The target is a DUF3052 domain-containing protein from an Anaerolineae bacterium, and the sequence here may cover just one domain. The site is a largely helical surface with an adjoining loop and strands.

Target sequence: MAETTLASKLYLKPGYHAATINAPQSYLPLLGDLPTGTTLADHLNAAPYDFIQLFVHHKADLDTLAPKVMAALKPGGTLWFSYPKKTGAIPTDITRDIGWETVTALGWGGVRQVSIDATWSALQFKPESAVKRKSSQ

Starting minibinder, 80 residues: QEEEEETEEEAEFRRSSPLYQQLMILIYLAALEVLGEPPSKRLARRAFRRFYRAARNGMSREELYRKILEFMREERRRRQ

Co-folded model of the target and the binder:
């Protein structure tokens, strides 16, 4: 089959030490089988992690939890924040462009959006130091 | 004490620095622990200016965090 898996879309790779935080009950079935050798925790007690995905409903939760997940991430690690879609039934004050003030103040920029399902989006962030500079000539 | 505002280009360069990013994470964690909320922009800038030199000069992460926690406790006392 040529279908791209959700894990592949999220850059969850073989051998990763990974965490998903506050995921809805339906999330693990959507991921399916993990890549070979990958472990997936629902907590940050075994930091640092290669991959963290944090599910939040509101900016207030994002503001309190983002610093904690960033502190638990390995240098060069993969970071996703998942938030409800505007078209879904779950209330949110987060959009692709709104709600990210704490994350950007910490020096991270959004680089890629992926749809998880009908309810949730995921937005990948990277440190500004890891983003290639654009020539301004 | 009034200081010149940072340009957007200077802010972006500062935010791309690994030292800045690491120090800001500690500042935000300390504010969350002591104040129960992320720091305001002004408070975060005050804390950054207070601790930037110590961080650059190699103060350990543990000692730096301990000092930032005390800075936030002082701020909490001022608010009361």
């Amino acid at each position: 089959m040529a279908e791209t898996t959700l894990a592949s879309k999220l850059y969850l790779k073989p051998g990763y030490h990974a965490a998903t935080i506050n995921a809805p009950q339906s999330y693990l079935p959507l991921l399916g089988d993990l890549p070979t050798g990958t472990t997936l925790a629902d907590h940050l007690n075994a930091a640092p992690y290669d991959f963290i995905q944090l599910f939040v409903h509101h900016k207030a939760d994002l503001d309190t939890l983002a610093p904690k997940v960033m502190a638990a991430l390995k240098p060069g690690g993969t970071l996703w924040f998942s938030y409800p879609k505007k078209t879904g039934a779950i209330p949110t004050d987060i959009t692709r462009d709104i709600g990210w003030e704490t994350v950007t103040a910490l020096g991270w920029g959004g680089v890629r959006q992926v749809s998880i399902d009908a309810t949730w989006s995921a937005l990948q962030f990277k440190p500004e130091s890891a983003v290639k500079r654009k020539s301004s000539q | 004490q009034e200081e010149e505002e940072e340009t957007e280009e200077e802010a972006e360069f500062r935010r791309s620095s690994p030292l800045y990013q690491q120090l800001m994470i500690l500042i935000y964690l300390a504010a969350l622990e002591v104040l129960g909320e992320p720091p305001s922009k002004r408070l975060a800038r005050r804390a950054f200016r207070r601790f930037y030199r110590a961080a650059r000069n190699g103060m350990s992460r543990e000692e730096l965090y301990r000092k930032i926690l005390e800075f936030m406790r002082e701020e909490r006392r001022r608010r009361q």

On the target, Pro67, Met70, Ala71 and Leu106 form a nonpolar patch, bordered by Asp63, Thr64, Lys68, Thr102 and the backbone of Ala105 and Gly107. The binder meets it mainly through helix 2. Nothing here is measured experimentally; structures and binding effects alike are computational predictions. Each candidate is made from the best design so far, the current lead, and its mutations carry forward only if it takes over.

## Candidate 1

The mutations p.Ile25Val and p.Leu29Asn alter binder helix 2, where Ile25 rests on target Met70 and Ala71, and Leu29 on Pro67 and Lys68. This variant is predicted to bind far less tightly than the starting design. It has no reliable bound position, plausibly because both replacements remove nonpolar surface.

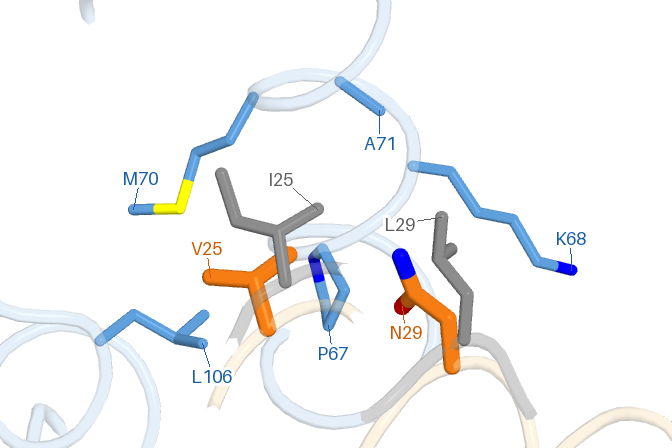
Mutations p.Ile25Val and p.Leu29Asn overlaid on the lead's pose, with old side chains gray, new ones orange, and target residues, including Pro67, Lys68 and Met70, blue. Only one of the repeated predictions is pictured each time, with dashes for its possible hydrogen bonds; a bond that most other predictions lack is treated as absent in the text.

## Candidate 2

In helix 2, p.Gln21Leu replaces a glutamine hydrogen-bonded to the target's Gly107 backbone, and p.Tyr28Val a ring lying against Pro67, Thr102 and Leu106. Once both are made, the modelled interaction is severely undermined. No dependable pose emerges; losing either the hydrogen bond or the broad ring could be responsible.

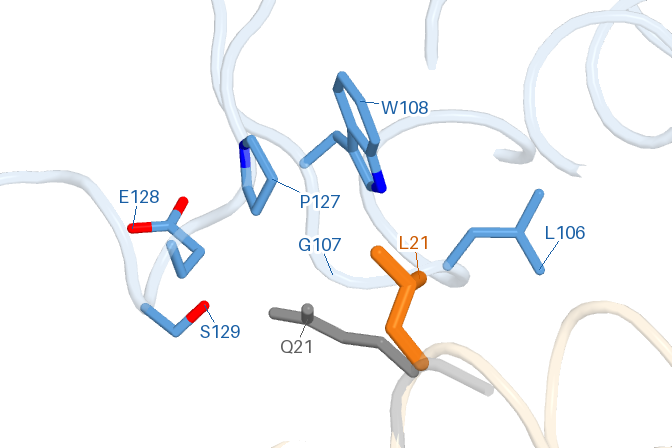
Mutation p.Gln21Leu overlaid on the lead's pose, near target Gly107 and Pro127.

## Candidate 3

Here p.Phe13Lys changes a helix 1 residue without steady target contact, and p.Leu32Ala a helix 2 residue touching target Thr64 and Pro67. When they are introduced, the predicted complex is weaker. Ala32 only grazes Thr64, while binder Ser16 and Gln21 lose their packing against target Glu128 and Gly107. Alanine is probably too short, though Lys13 may act indirectly.

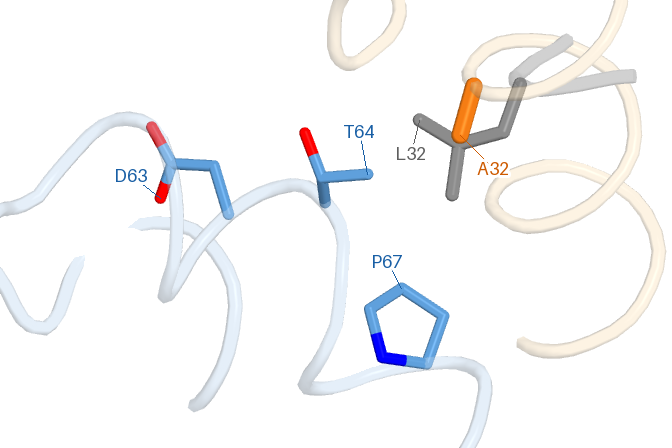
Mutation p.Leu32Ala beside target Asp63, Thr64 and Pro67.

## Candidate 4

Binder Pro38 sits in a loop against target Asp63. The loop mutation p.Pro38Val is predicted to strengthen binding, and this becomes the current lead. Val38 touches the same residue, so the contacts do not explain the gain; releasing proline's backbone constraint may help.

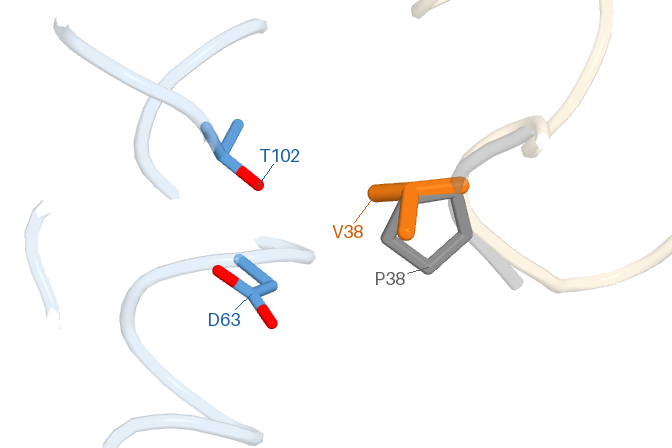
Mutation p.Pro38Val with target Asp63 and Thr102.

## Candidate 5

The pair p.Leu29Ile and p.Val38Tyr changes the helix 2 contact with target Pro67 and Lys68 and the loop contact with Asp63. Against the target, this form is expected to perform far worse than the current lead. It cannot be placed reliably. Isoleucine's branching near the backbone or tyrosine's bulk may fit poorly.

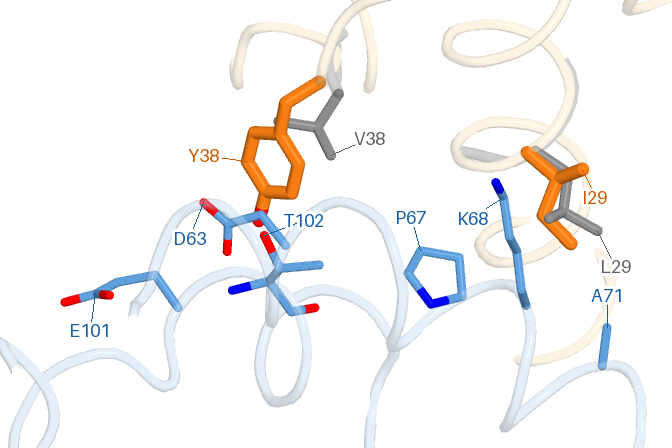
Mutations p.Val38Tyr and p.Leu29Ile overlaid on the lead's pose, near target Asp63, Pro67 and Lys68.

## Candidate 6

With p.Ile25Leu and p.Leu29Met, the side chains covering target Met70, Ala71, Pro67 and Lys68 change shape but stay nonpolar. By prediction, the variant may well bind less tightly than the current lead. Leu25 meets Pro67 and Ala71, and Met29 only Pro67. Lost packing at Met70 or Lys68 could explain the decline.

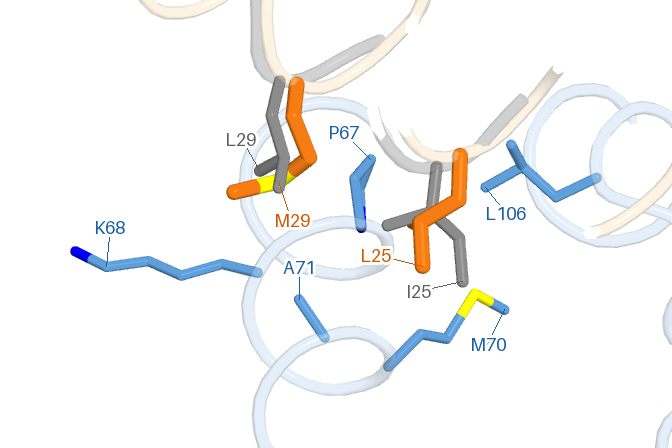
Mutations p.Ile25Leu and p.Leu29Met facing target Pro67, Lys68, Met70 and Ala71.

## Candidate 7

In helix 2, p.Tyr20Met and p.Gln21Val replace residues hydrogen-bonded to the target backbone at Ala105 and Gly107, respectively; Gln21 also touches Pro127. Once they are made, the computed interaction is undermined. Met20 has no steady contact and Val21 merely brushes Leu106, Gly107 and Trp108, so little seems to compensate for the lost bonds.

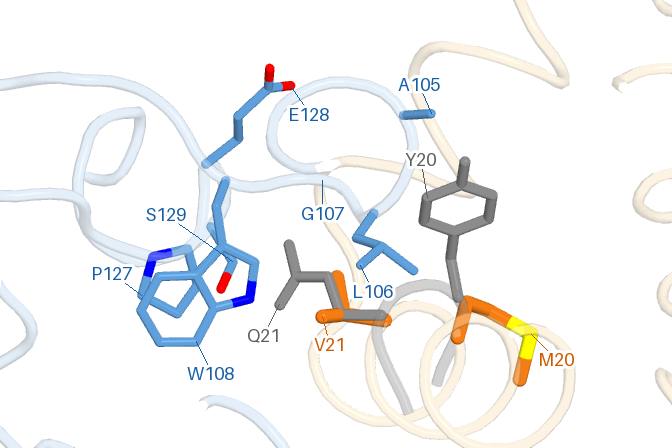
Mutations p.Gln21Val and p.Tyr20Met near target Ala105, Gly107 and Pro127.

## Candidate 8

The mutation p.Tyr20Trp replaces the hydrogen-bond partner of target Ala105, and p.Ile25Leu the residue over Met70 and Ala71. When both are introduced, the predicted complex is tighter, making this the current lead. Trp20 lies against Leu106 and Gly107, while Leu25 spans Pro67, Met70, Ala71 and Leu106. Wider nonpolar coverage is the likely reason, though neither mutation can take sole credit.

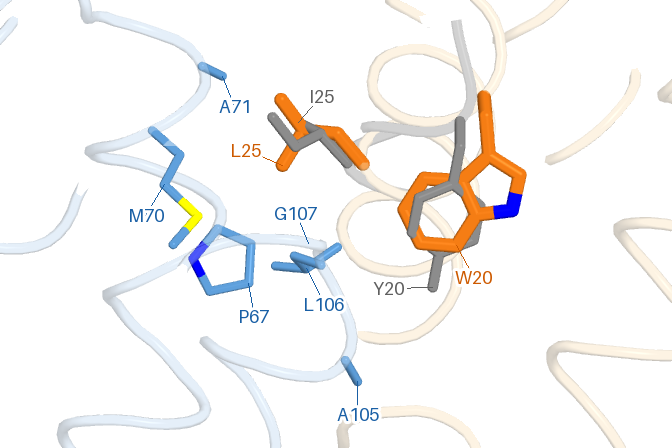
Mutations p.Ile25Leu and p.Tyr20Trp with target Pro67, Met70, Leu106 and Gly107.

## Candidate 9

Binder Trp20 covers target Leu106 and Gly107, and Leu32 covers Thr64 and Pro67. The reversion p.Trp20Tyr, paired with p.Leu32Met, is predicted to weaken binding greatly. Tyr20 regains the Ala105 hydrogen bond and touches Gly107, while Met32 adds Lys68. Binder Gln21 and Met24 pick up Gly107 and Leu106, but Leu29 loses Lys68. The new contacts apparently cannot replace the packing that tryptophan or the leucines supplied.

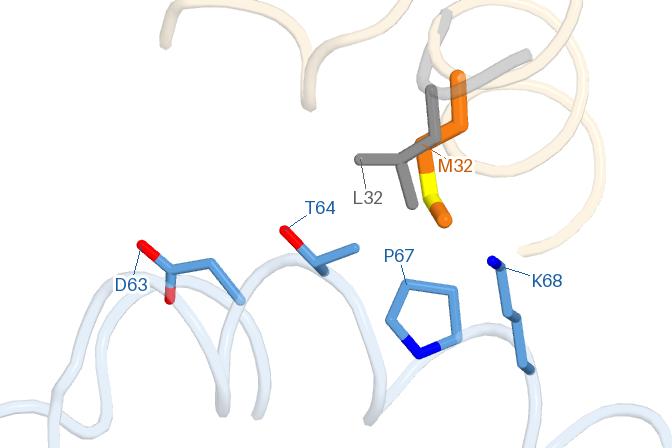
Mutation p.Leu32Met beside target Thr64, Pro67 and Lys68.

## Candidate 10

In helix 1, p.Arg15Gln replaces an arginine now salt-bridged to target Glu128, while p.Tyr28Glu replaces the helix 2 ring on Pro67, Thr102 and Leu106. This form is computed to perform far worse than the current lead. No trustworthy pose results. A charge on the nonpolar patch is probably costly, as the lost bridge may also be.

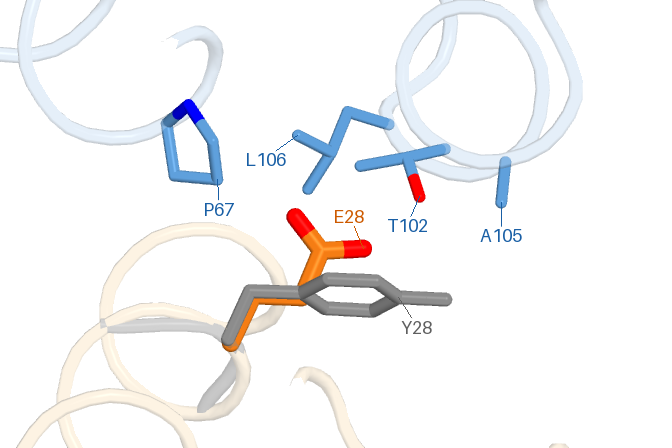
Mutation p.Tyr28Glu overlaid on the lead's pose, near target Pro67, Thr102 and Leu106.

## Candidate 11

The mutation p.Leu19Gln affects a helix 2 residue with no lasting target contact. Taken alone, it is predicted to leave binding about as tight as in the current lead, which is retained. Gln19 makes no steady contact either, presumably why polarity is tolerated.

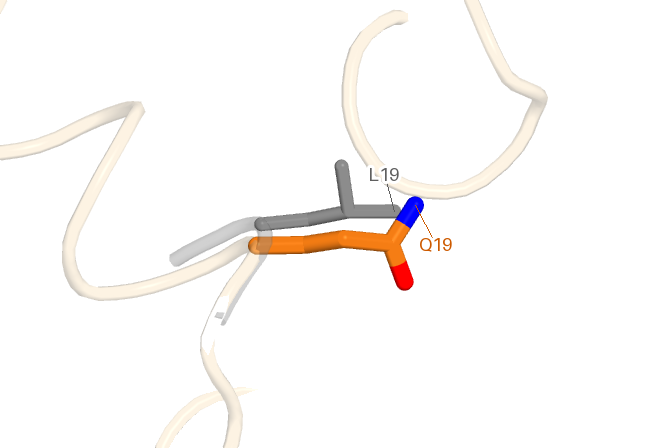
Mutation p.Leu19Gln, with no target residue close enough to draw.

## Candidate 12

Now p.Leu29Met alone replaces the leucine against target Pro67 and Lys68. Once it is made, the modelled interaction is weakened. Met29 again keeps only Pro67, suggesting that leucine's forked tip fits both residues better than a flexible, unbranched chain. This could also account for candidate 6.

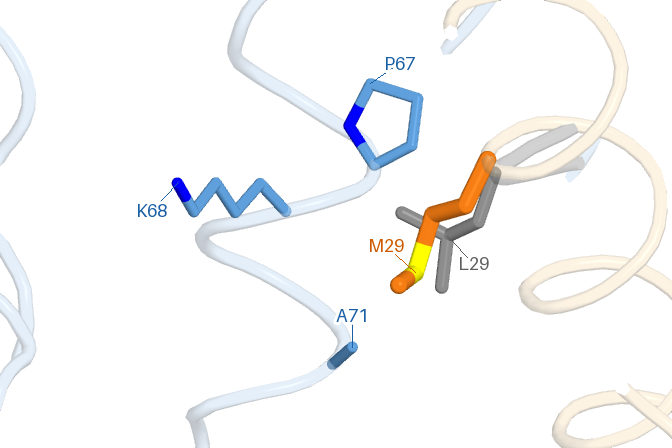
Mutation p.Leu29Met facing target Pro67, Lys68 and Ala71.

## Candidate 13

In helix 2, p.Met24Leu changes a residue that skims target Ala105 and Leu106, alongside p.Leu29Met at the Pro67 and Lys68 contact. When both are introduced, the predicted complex is much weaker. Leu24 skims the same residues and Met29 loses Lys68. Comparison with candidate 12 suggests Leu24 adds a penalty that the contacts do not explain.

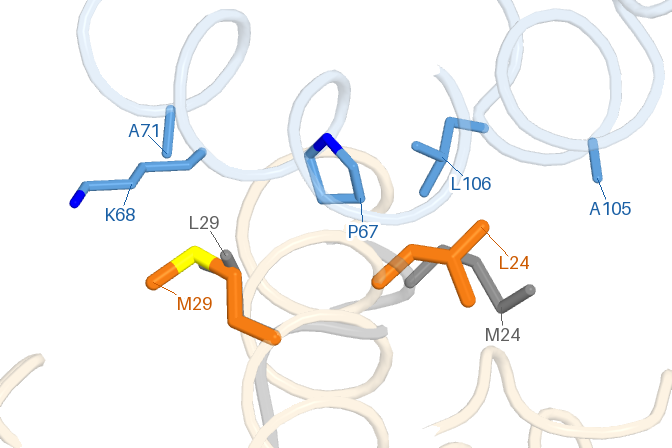
Mutations p.Leu29Met and p.Met24Leu with target Pro67, Lys68, Ala105 and Leu106.

## Candidate 14

Binder Leu25 nestles among target Pro67, Met70, Ala71 and Leu106. The enlarging mutation p.Leu25Trp sharply weakens predicted binding. The binder finds no convincing position, probably because the indole ring is too large for this space.

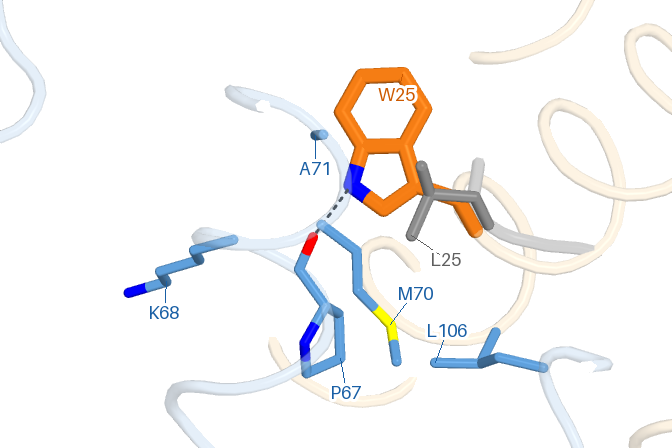
Mutation p.Leu25Trp overlaid on the lead's pose, among target Pro67, Met70, Ala71 and Leu106.

## Candidate 15

The mutation p.Leu29Ala reduces the side chain on target Pro67 and Lys68 to a methyl group. This form is expected to perform far worse than the current lead. Its placement is uncertain; alanine likely cannot reach the proline ring or lysine's hydrocarbon stem.

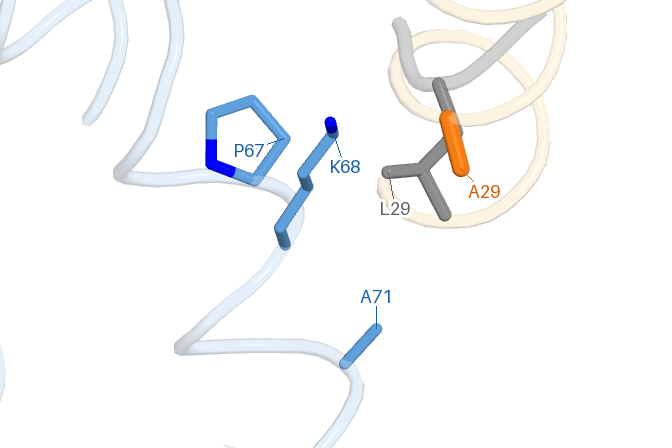
Mutation p.Leu29Ala overlaid on the lead's pose, near target Pro67, Lys68 and Ala71.

## Candidate 16

Here p.Arg15Ser replaces the salt-bridge partner of target Glu128, and p.Leu29Tyr the leucine on Pro67 and Lys68. The variant is predicted to bind far less tightly than the current lead. No reliable complex emerges. Tyrosine may crowd the target helix, but its effect cannot be separated from the missing bridge.

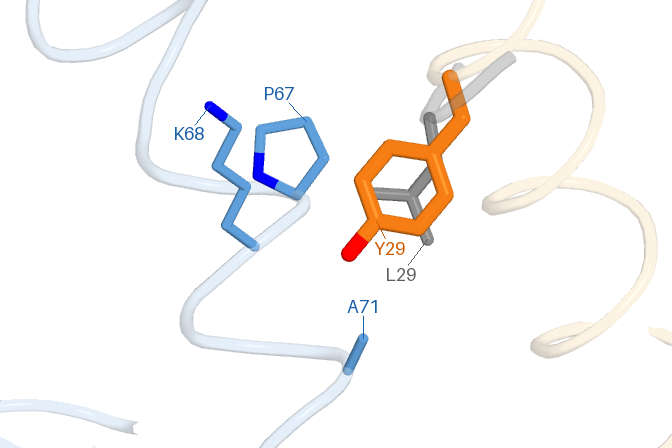
Mutation p.Leu29Tyr overlaid on the lead's pose, beside target Pro67, Lys68 and Ala71.

## Candidate 17

The mutation p.Ser17Gly changes a loop residue without steady target contact, and p.Gln21Arg a glutamine now only brushing target Leu106, Gly107, Pro127 and Ser129. Once both are made, the computed interaction is strengthened, and this becomes the current lead. Arg21 settles against Gly107 and Pro127, while Gly17 has no steady contact. Arginine's reach, glycine's flexibility or both may help.

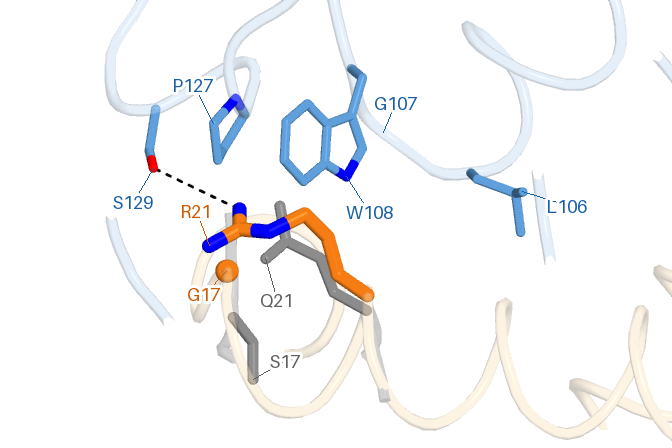
Mutations p.Gln21Arg and p.Ser17Gly near target Gly107, Trp108 and Pro127.

## The resulting design

Candidate 17 is the best overall and is predicted to bind far better than the start. It carries p.Ser17Gly, p.Tyr20Trp, p.Gln21Arg, p.Ile25Leu and p.Pro38Val, and its interface is modelled with confidence.

Final sequence: QEEEEETEEEAEFRRSGPLWRQLMLLIYLAALEVLGEVPSKRLARRAFRRFYRAARNGMSREELYRKILEFMREERRRRQ

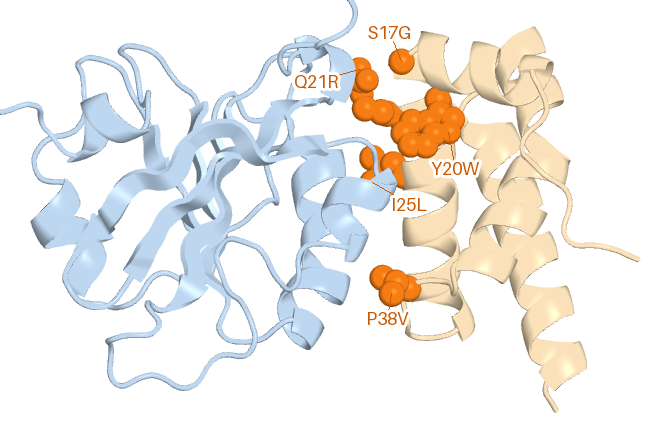
The whole final complex, with the target pale blue, the binder pale orange and side chains that differ from the start as orange spheres.

## What this target wants

The predictions favor a closely fitted, largely nonpolar helix face around target Pro67, built from binder Leu25, Tyr28, Leu29 and Leu32. Toward one end, they favor a broad aromatic at position 20 against target Leu106 and Gly107, and a long arginine at 21 reaching Pro127, although each arrives with a second mutation. At the other, valine is preferred to proline at loop position 38, beside target Asp63. Position 19 tolerates glutamine.

The clearest things to avoid are tryptophan at 25 and alanine or methionine at 29, where every candidate that replaces leucine fares worse. Paired mutations also argue, less directly, against shrinking residues 25, 28 or 32, placing a charge at 28, or exchanging Met24 for leucine.